Biochemist: What surface does the binder cover on this STAS/SEC14 domain-containing protein from Marixanthomonas?

Structural biologist: A patch of helices and neighbouring loops, with both hydrophobic and polar side chains. The structures, and every verdict on whether binding rises, falls or holds, come from computation rather than measurement.

Biochemist: The target sequence is: MLSPEPILVELEFGTLEIHENCVISTINEGILFDKEERKKMYEVFEKYFEGKPFIYISNRKNDYTVNPTSYLQEDHFSNHLVGMAVLCYSQSSYDNALFEKQFYKRAFNVFYTVEACKLWAKEILHNKN

Our starting minibinder, the first reference, is: MSEEIDKELDKIVEKAKEAEGKSFKEFLKFVQEAFKYLMKLREKLSKKEAKKVVRELMKRLGKSNKKHIKEFKFMLKIYEKNALN

Co-folded model of the target and the binder:
């Protein structure tokens, strides 16, 4: 039996990598990530995690803009999303993520490495169980 | 409310009016800077005090038909609910 590969889901505005306990987004350069984009992304989350607890990792590799009011879409989904981590590559992106954090109700942290994101995700998922 | 905070709120209102004519992406950059200030204030003020400042800022932004300023006020309401309650 081969080790599972992540499921890749292509959307008009980016790519989602679906793993057992987390999902990693890479959003296309120049996107304004607003209500409709987040709604579509959360619909994918709901499909693939089926009520299992998971962490969302937002990989900010590409330069795009988030309307932080889009986080309100979370109230319309029955996802067991425990929290999110933002993977940043610059101080500017880090500061941006801290601004977004003010609009998010669940666990939210910002990191400079994917390893830190995964470690935090493991910790948070363990505490939820 | 301190004289310093009063002056900064007026500056934020002036900049919001200037940014209204820009793209929504550029308006969001202004909003980020305004929230940097508000988050810094929160380090010095109690939740009650910070809430009063945010409400005063919303009051000074006034009634506006302008889409970007209405969105900024909406963001301020969310911040008040999430961070200052």
């Amino acid at each position: 039996m081969l080790s599972p590969e992540p499921i890749l889901v292509e959307l008009e505005f980016g790519t989602l990598e679906i793993h057992e306990n987390c999902v990693i987004s890479t959003i296309n350069e120049g996107i304004l990530f607003d209500k409709e984009e987040r709604k579509k992304m959360y619909e994918v989350f709901e499909k693939y995690f089926e009520g299992k607890p998971f962490i969302y990792i937002s990989n900010r590799k590409n330069d795009y803009t988030v309307n932080p009011t889009s986080y309100l879409q979370e109230d319309h989904f029955s996802n067991h999303l425990v929290g999110m981590a933002v993977l940043c590559y610059s101080q500017s992106s880090y500061d941006n993520a801290l601004f977004e954090k003010q609009f998010y109700k669940r666990a939210f942290n910002v990191f400079y490495t994917v390893e830190a994101c995964k470690l935090w995700a493991k910790e948070i998922l363990h505490n939820k169980n | 409310m301190s004289e310093e905070i009063d002056k900064e709120l007026d500056k934020i209102v002036e900049k919001a009016k200037e940014a209204e004519g820009k793209s929504f992406k550029e308006f969001l950059k202004f909003v980020q800077e305004a929230f940097k200030y508000l988050m810094k204030l929160r380090e010095k003020l109690s939740k009650k005090e910070a809430k009063k400042v945010v409400r005063e800022l919303m009051k000074r932004l006034g009634k506006s038909n302008k889409k970007h300023i209405k969105e900024f006020k909406f963001m301020l309401k969310i911040y008040e609910k999430n961070a200052l309650n």

Its second and fourth helices face the target. Is F35L, in the second, predicted to weaken binding?

Structural biologist: Yes, it is predicted to bind more weakly. Leucine still touches target F99 and F103, but binder F24 and V31 lose their contacts. A shorter, branched side chain may fit this aromatic patch less well.

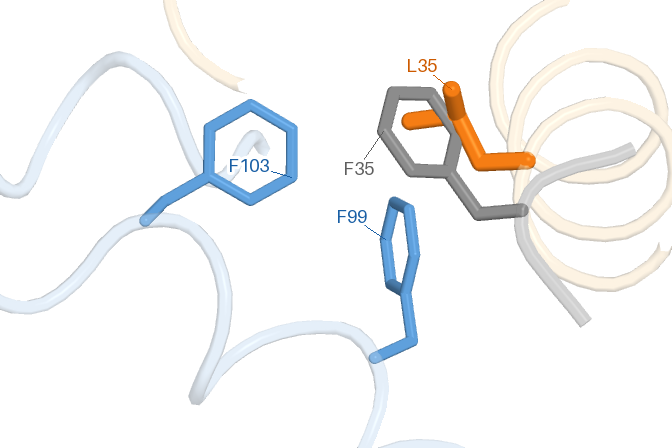
F35L beside target F99 and F103, with the old side chain gray, the new one orange and target residues blue. In every panel, a dashed line is a polar contact in that particular model; a bond that most other predictions lack is treated as absent in the text.

Biochemist: Choose a label for K25F with M39R: beneficial, detrimental or neutral.

Structural biologist: Strongly detrimental, by prediction. F25 keeps target T65 but cannot make lysine's hydrogen bond to the target G30 backbone. M39 rested against target Q102, whereas R39 only grazes that region. Either mutation could be responsible.

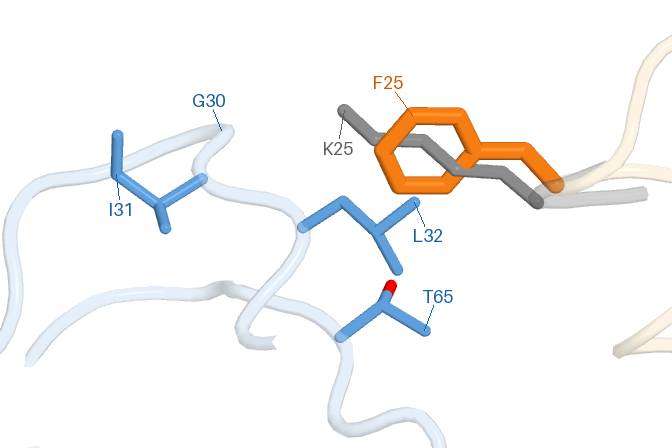
K25F near target G30, L32 and T65.

Biochemist: Does F24V reduce the computed affinity?

Structural biologist: No, it leaves it about as is. Valine keeps target L32, though both position 24 and binder E71 let go of target N67. The ring seems dispensable.

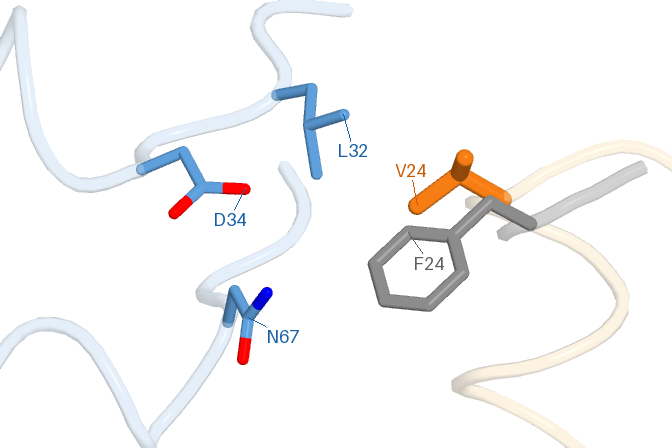
F24V with target L32, D34 and N67.

Biochemist: Would E71T, in the fourth helix, give me a better binder?

Structural biologist: No, an equivalent one in the model. Glutamate hydrogen-bonds to target N67 and T69, while threonine merely brushes T69. Those bonds may be worth little, or new contacts from binder K36 and M75 may compensate.

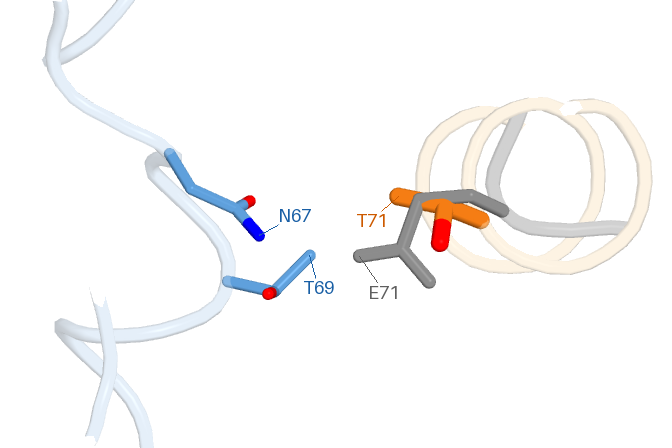
E71T beside target N67 and T69.

Biochemist: Should E71R go into affinity maturation?

Structural biologist: No, it is predicted to undermine binding badly. Arginine keeps a hydrogen bond to target T69 and loses N67. Threonine gave up more without penalty, so I suspect the bulk or positive charge.

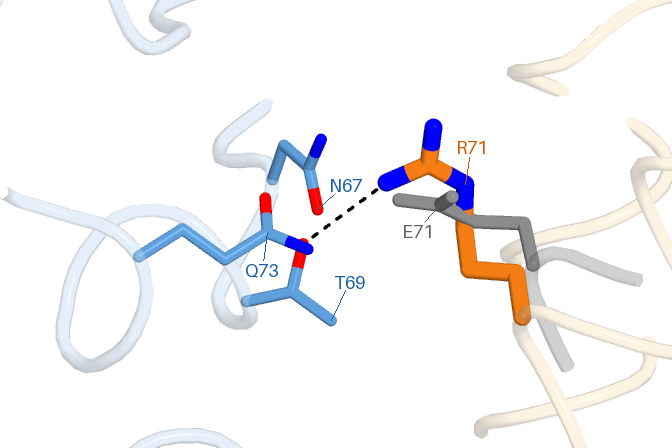
E71R near target N67, T69 and Q73.

Biochemist: How does M75E rank against the reference?

Structural biologist: Far below it, and the model cannot place the binder reliably. Methionine nestles against target P68, T69 and F103, a largely nonpolar spot where burying a carboxylate would probably be costly.

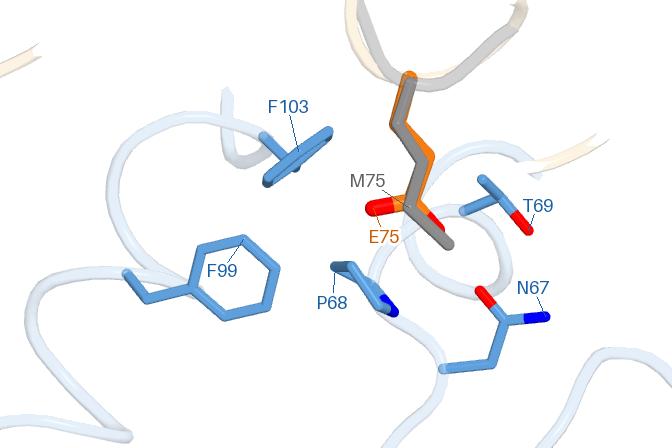
M75E laid onto the earlier design's pose, near target P68, T69 and F103.

Biochemist: Might K25L with K36R make a weaker binder?

Structural biologist: Not weaker, just equivalent, as modelled. L25 keeps target T65 without the bond to G30, and position 36 trades packing on target D95 for a hydrogen bond to N96. Losing the G30 bond therefore seems an unlikely explanation for the K25F pair's drop.

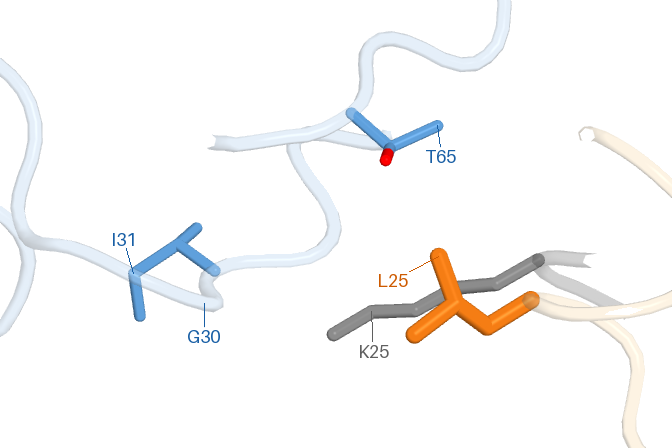
K25L beside target G30, I31 and T65.

Biochemist: Which label fits F24K with K25L?

Structural biologist: Beneficial, by prediction, so this candidate becomes the reference. K24 gives up target N67 but still lies against L32, and its amine forms a salt bridge with target D34. L25 again holds T65, and binder L28 and K36 gain contacts. The salt bridge is a plausible cause, but neither mutation appears alone.

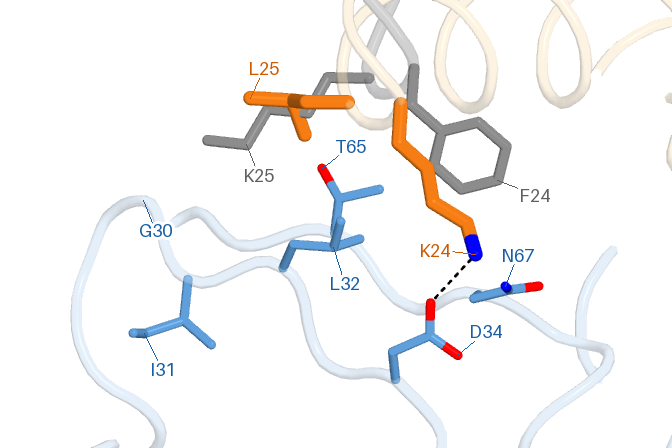
F24K and K25L with target G30, L32, D34, T65 and N67.

Biochemist: On that background, does K36R reduce affinity?

Structural biologist: No, predicted affinity holds. Lysine touches target D95 and hydrogen-bonds to N96; arginine instead forms a salt bridge with D95, while binder M39 loses target Q102. It looks like an even trade, and K36 stays.

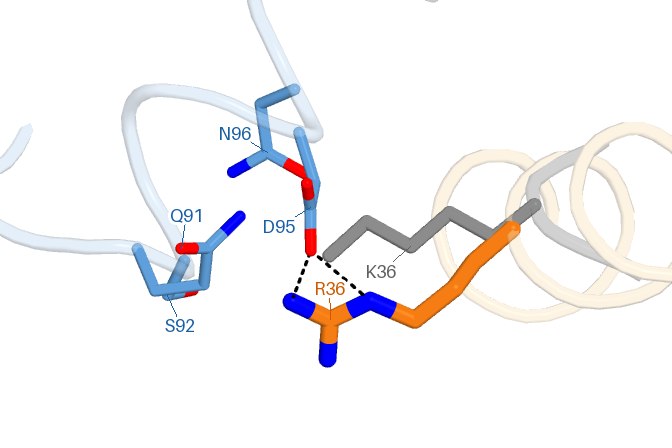
K36R near target S92, D95 and N96.

Biochemist: Would ordering F35M get me a better binder?

Structural biologist: Yes, a better one in the model, and it is the new reference. Methionine sits against target F99, as phenylalanine did. Binder M75 now reaches F99 too and K36 meets target S92, though some other contacts lapse. Unlike leucine, methionine is unbranched and flexible, which may help its neighbours settle around the ring.

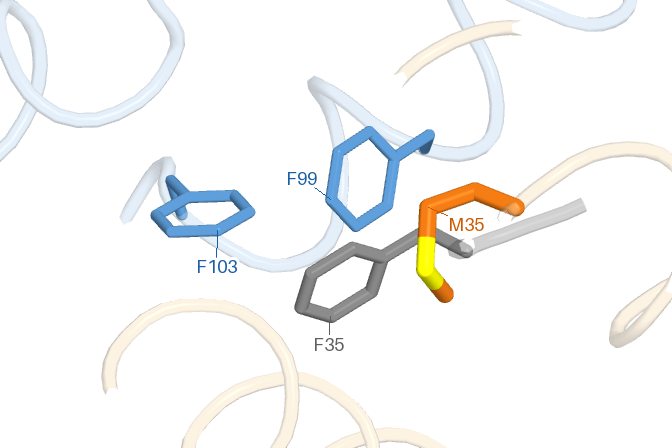
F35M beside target F99 and F103.

Biochemist: Does M39L belong in the maturation round?

Structural biologist: No, it seems to undermine predicted binding. Leucine keeps methionine's contact with target F99 and adds L98, but binder L28 loses target T65 and K36 loses S92. Branching here may nudge the helix out of position.

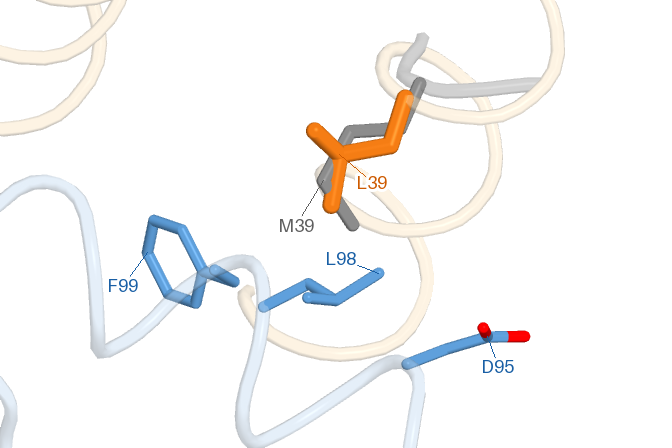
M39L with target D95, L98 and F99.

Biochemist: Where does K29R with M35D rank?

Structural biologist: Far below the reference in predicted binding. The binder shifts, and D35 leaves target F99 for the region around F111, Y112 and T113. K29 hardly reached target T65, and R29 finds no lasting partner. I suspect a charge is unwelcome against F99, though the pair doesn't isolate that.

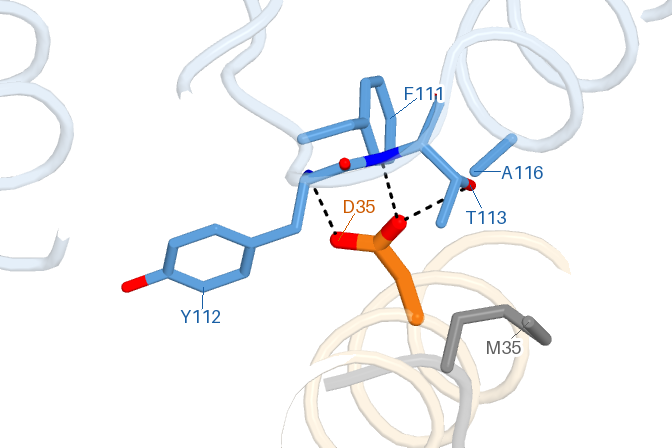
M35D, with the old binder laid onto the new pose, near target F111, Y112, T113 and A116.

Biochemist: Do M39Q and E71P together weaken the binder?

Structural biologist: They come out equivalent in the prediction, so the reference stands. Glutamine, unbranched near the backbone like methionine, keeps target F99 and adds hydrogen bonds to the D95 and F99 backbone. E71 only skims target N67 and T69 by now, so proline has little contact to lose.

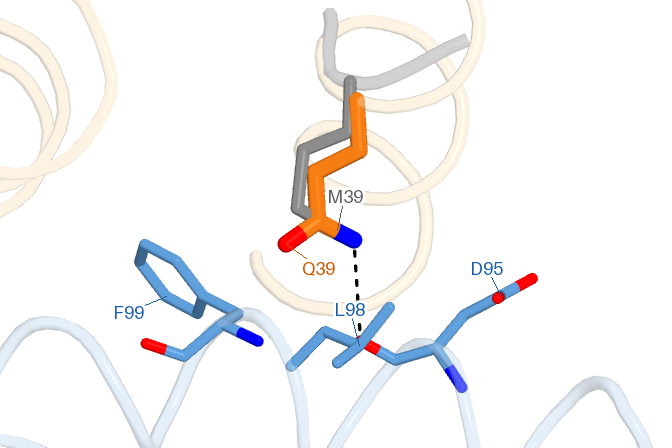
M39Q beside target D95, L98 and F99.

Biochemist: And your label for L28S with Q32W?

Structural biologist: Strongly detrimental, as computed. Serine loses leucine's packing against target T65 and N67. Tryptophan leaves glutamine's partner, target N96, for V66, P68, F99 and E100, while binder V31 loses F99 and K36 loses S92. A gap at 28, crowding at 32 or both could explain it.

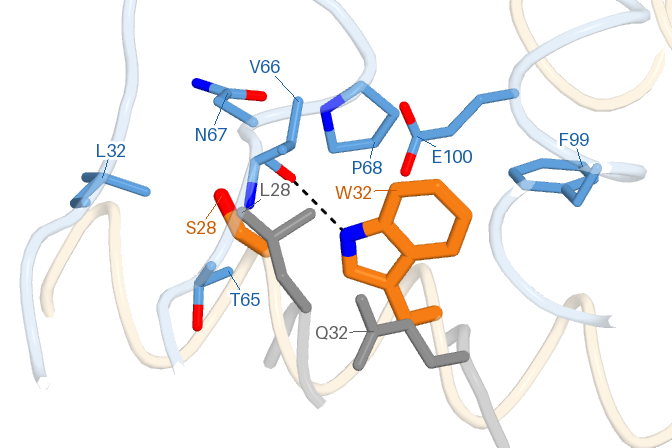
Q32W and L28S among target T65, V66, N67, P68, F99 and E100.

Biochemist: Does E71Q lower affinity?

Structural biologist: No, the modelled affinity is about unchanged. Glutamine, like glutamate, scarcely reaches target T69, so the negative charge appears unnecessary. E71 stays.

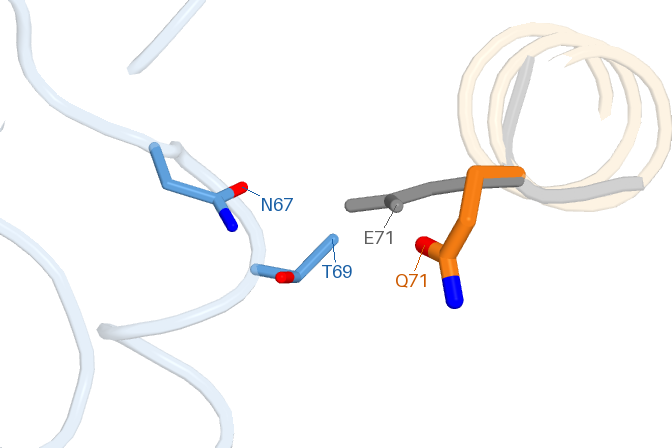
E71Q near target N67 and T69.

Biochemist: Would Q32R be a better binder to order?

Structural biologist: No, a worse one by prediction. Glutamine fits against target N96, whereas arginine makes only glancing contact there and along the D63 to T65 stretch. Binder K36 also loses target S92. The site may not suit larger side chains.

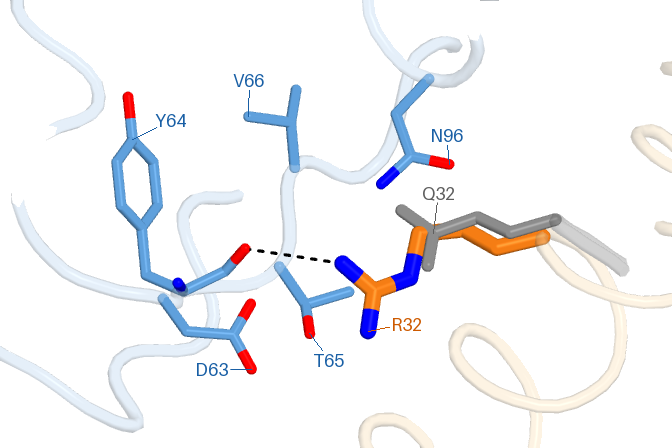
Q32R with target D63, Y64, T65 and N96.

Biochemist: Should F74Y go into maturation?

Structural biologist: Optional; predicted binding seems unaffected. Either ring lies against target T69 and L72, and the hydroxyl finds no target partner. F74 stays.

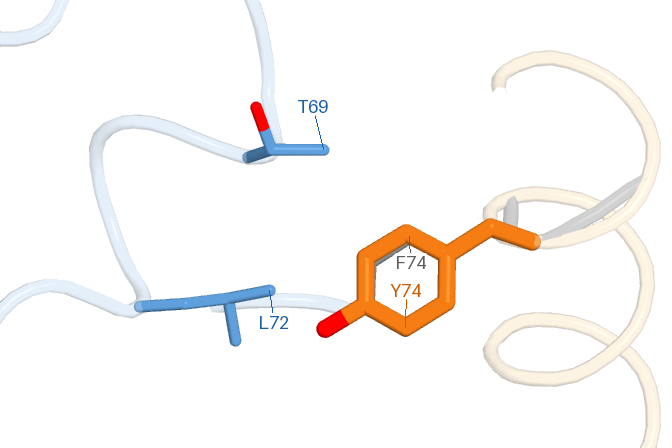
F74Y beside target T69 and L72.

Biochemist: Which design is best overall?

Structural biologist: The one carrying F24K, K25L and F35M. It has a confidently modelled interface and is predicted to bind far better than the start.

Its sequence is: MSEEIDKELDKIVEKAKEAEGKSKLEFLKFVQEAMKYLMKLREKLSKKEAKKVVRELMKRLGKSNKKHIKEFKFMLKIYEKNALN

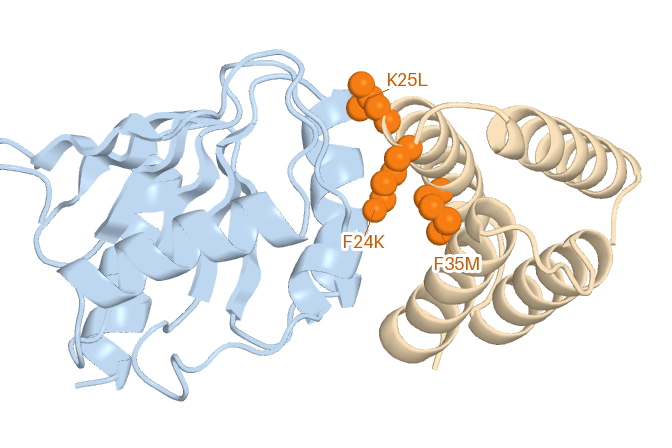
The final complex, with the target pale blue, the binder pale orange and side chains that differ from the start as orange spheres.

Biochemist: What does this target want from a binder?

Structural biologist: The predictions favor hydrophobic cover for target F99 and F103, supplied by binder V31, M35, M39, M75 and I78. Methionine does better than leucine at 35 and 39, and glutamine may also serve at 39. An aromatic ring at 74 covers target T69 and L72.

Along the target's loops, they favor K24 beside D34 together with L25 on T65, and keeping L28. Binder Q32 suits target N96, and either lysine or arginine at 36 suits the area around D95. Position 71 tolerates several side chains.

They argue against arginine at 32 or 71 and an acid at 75. Aspartate at 35, phenylalanine at 25, arginine at 39, serine at 28 and tryptophan at 32 are also suspect, though each appears only with a second mutation.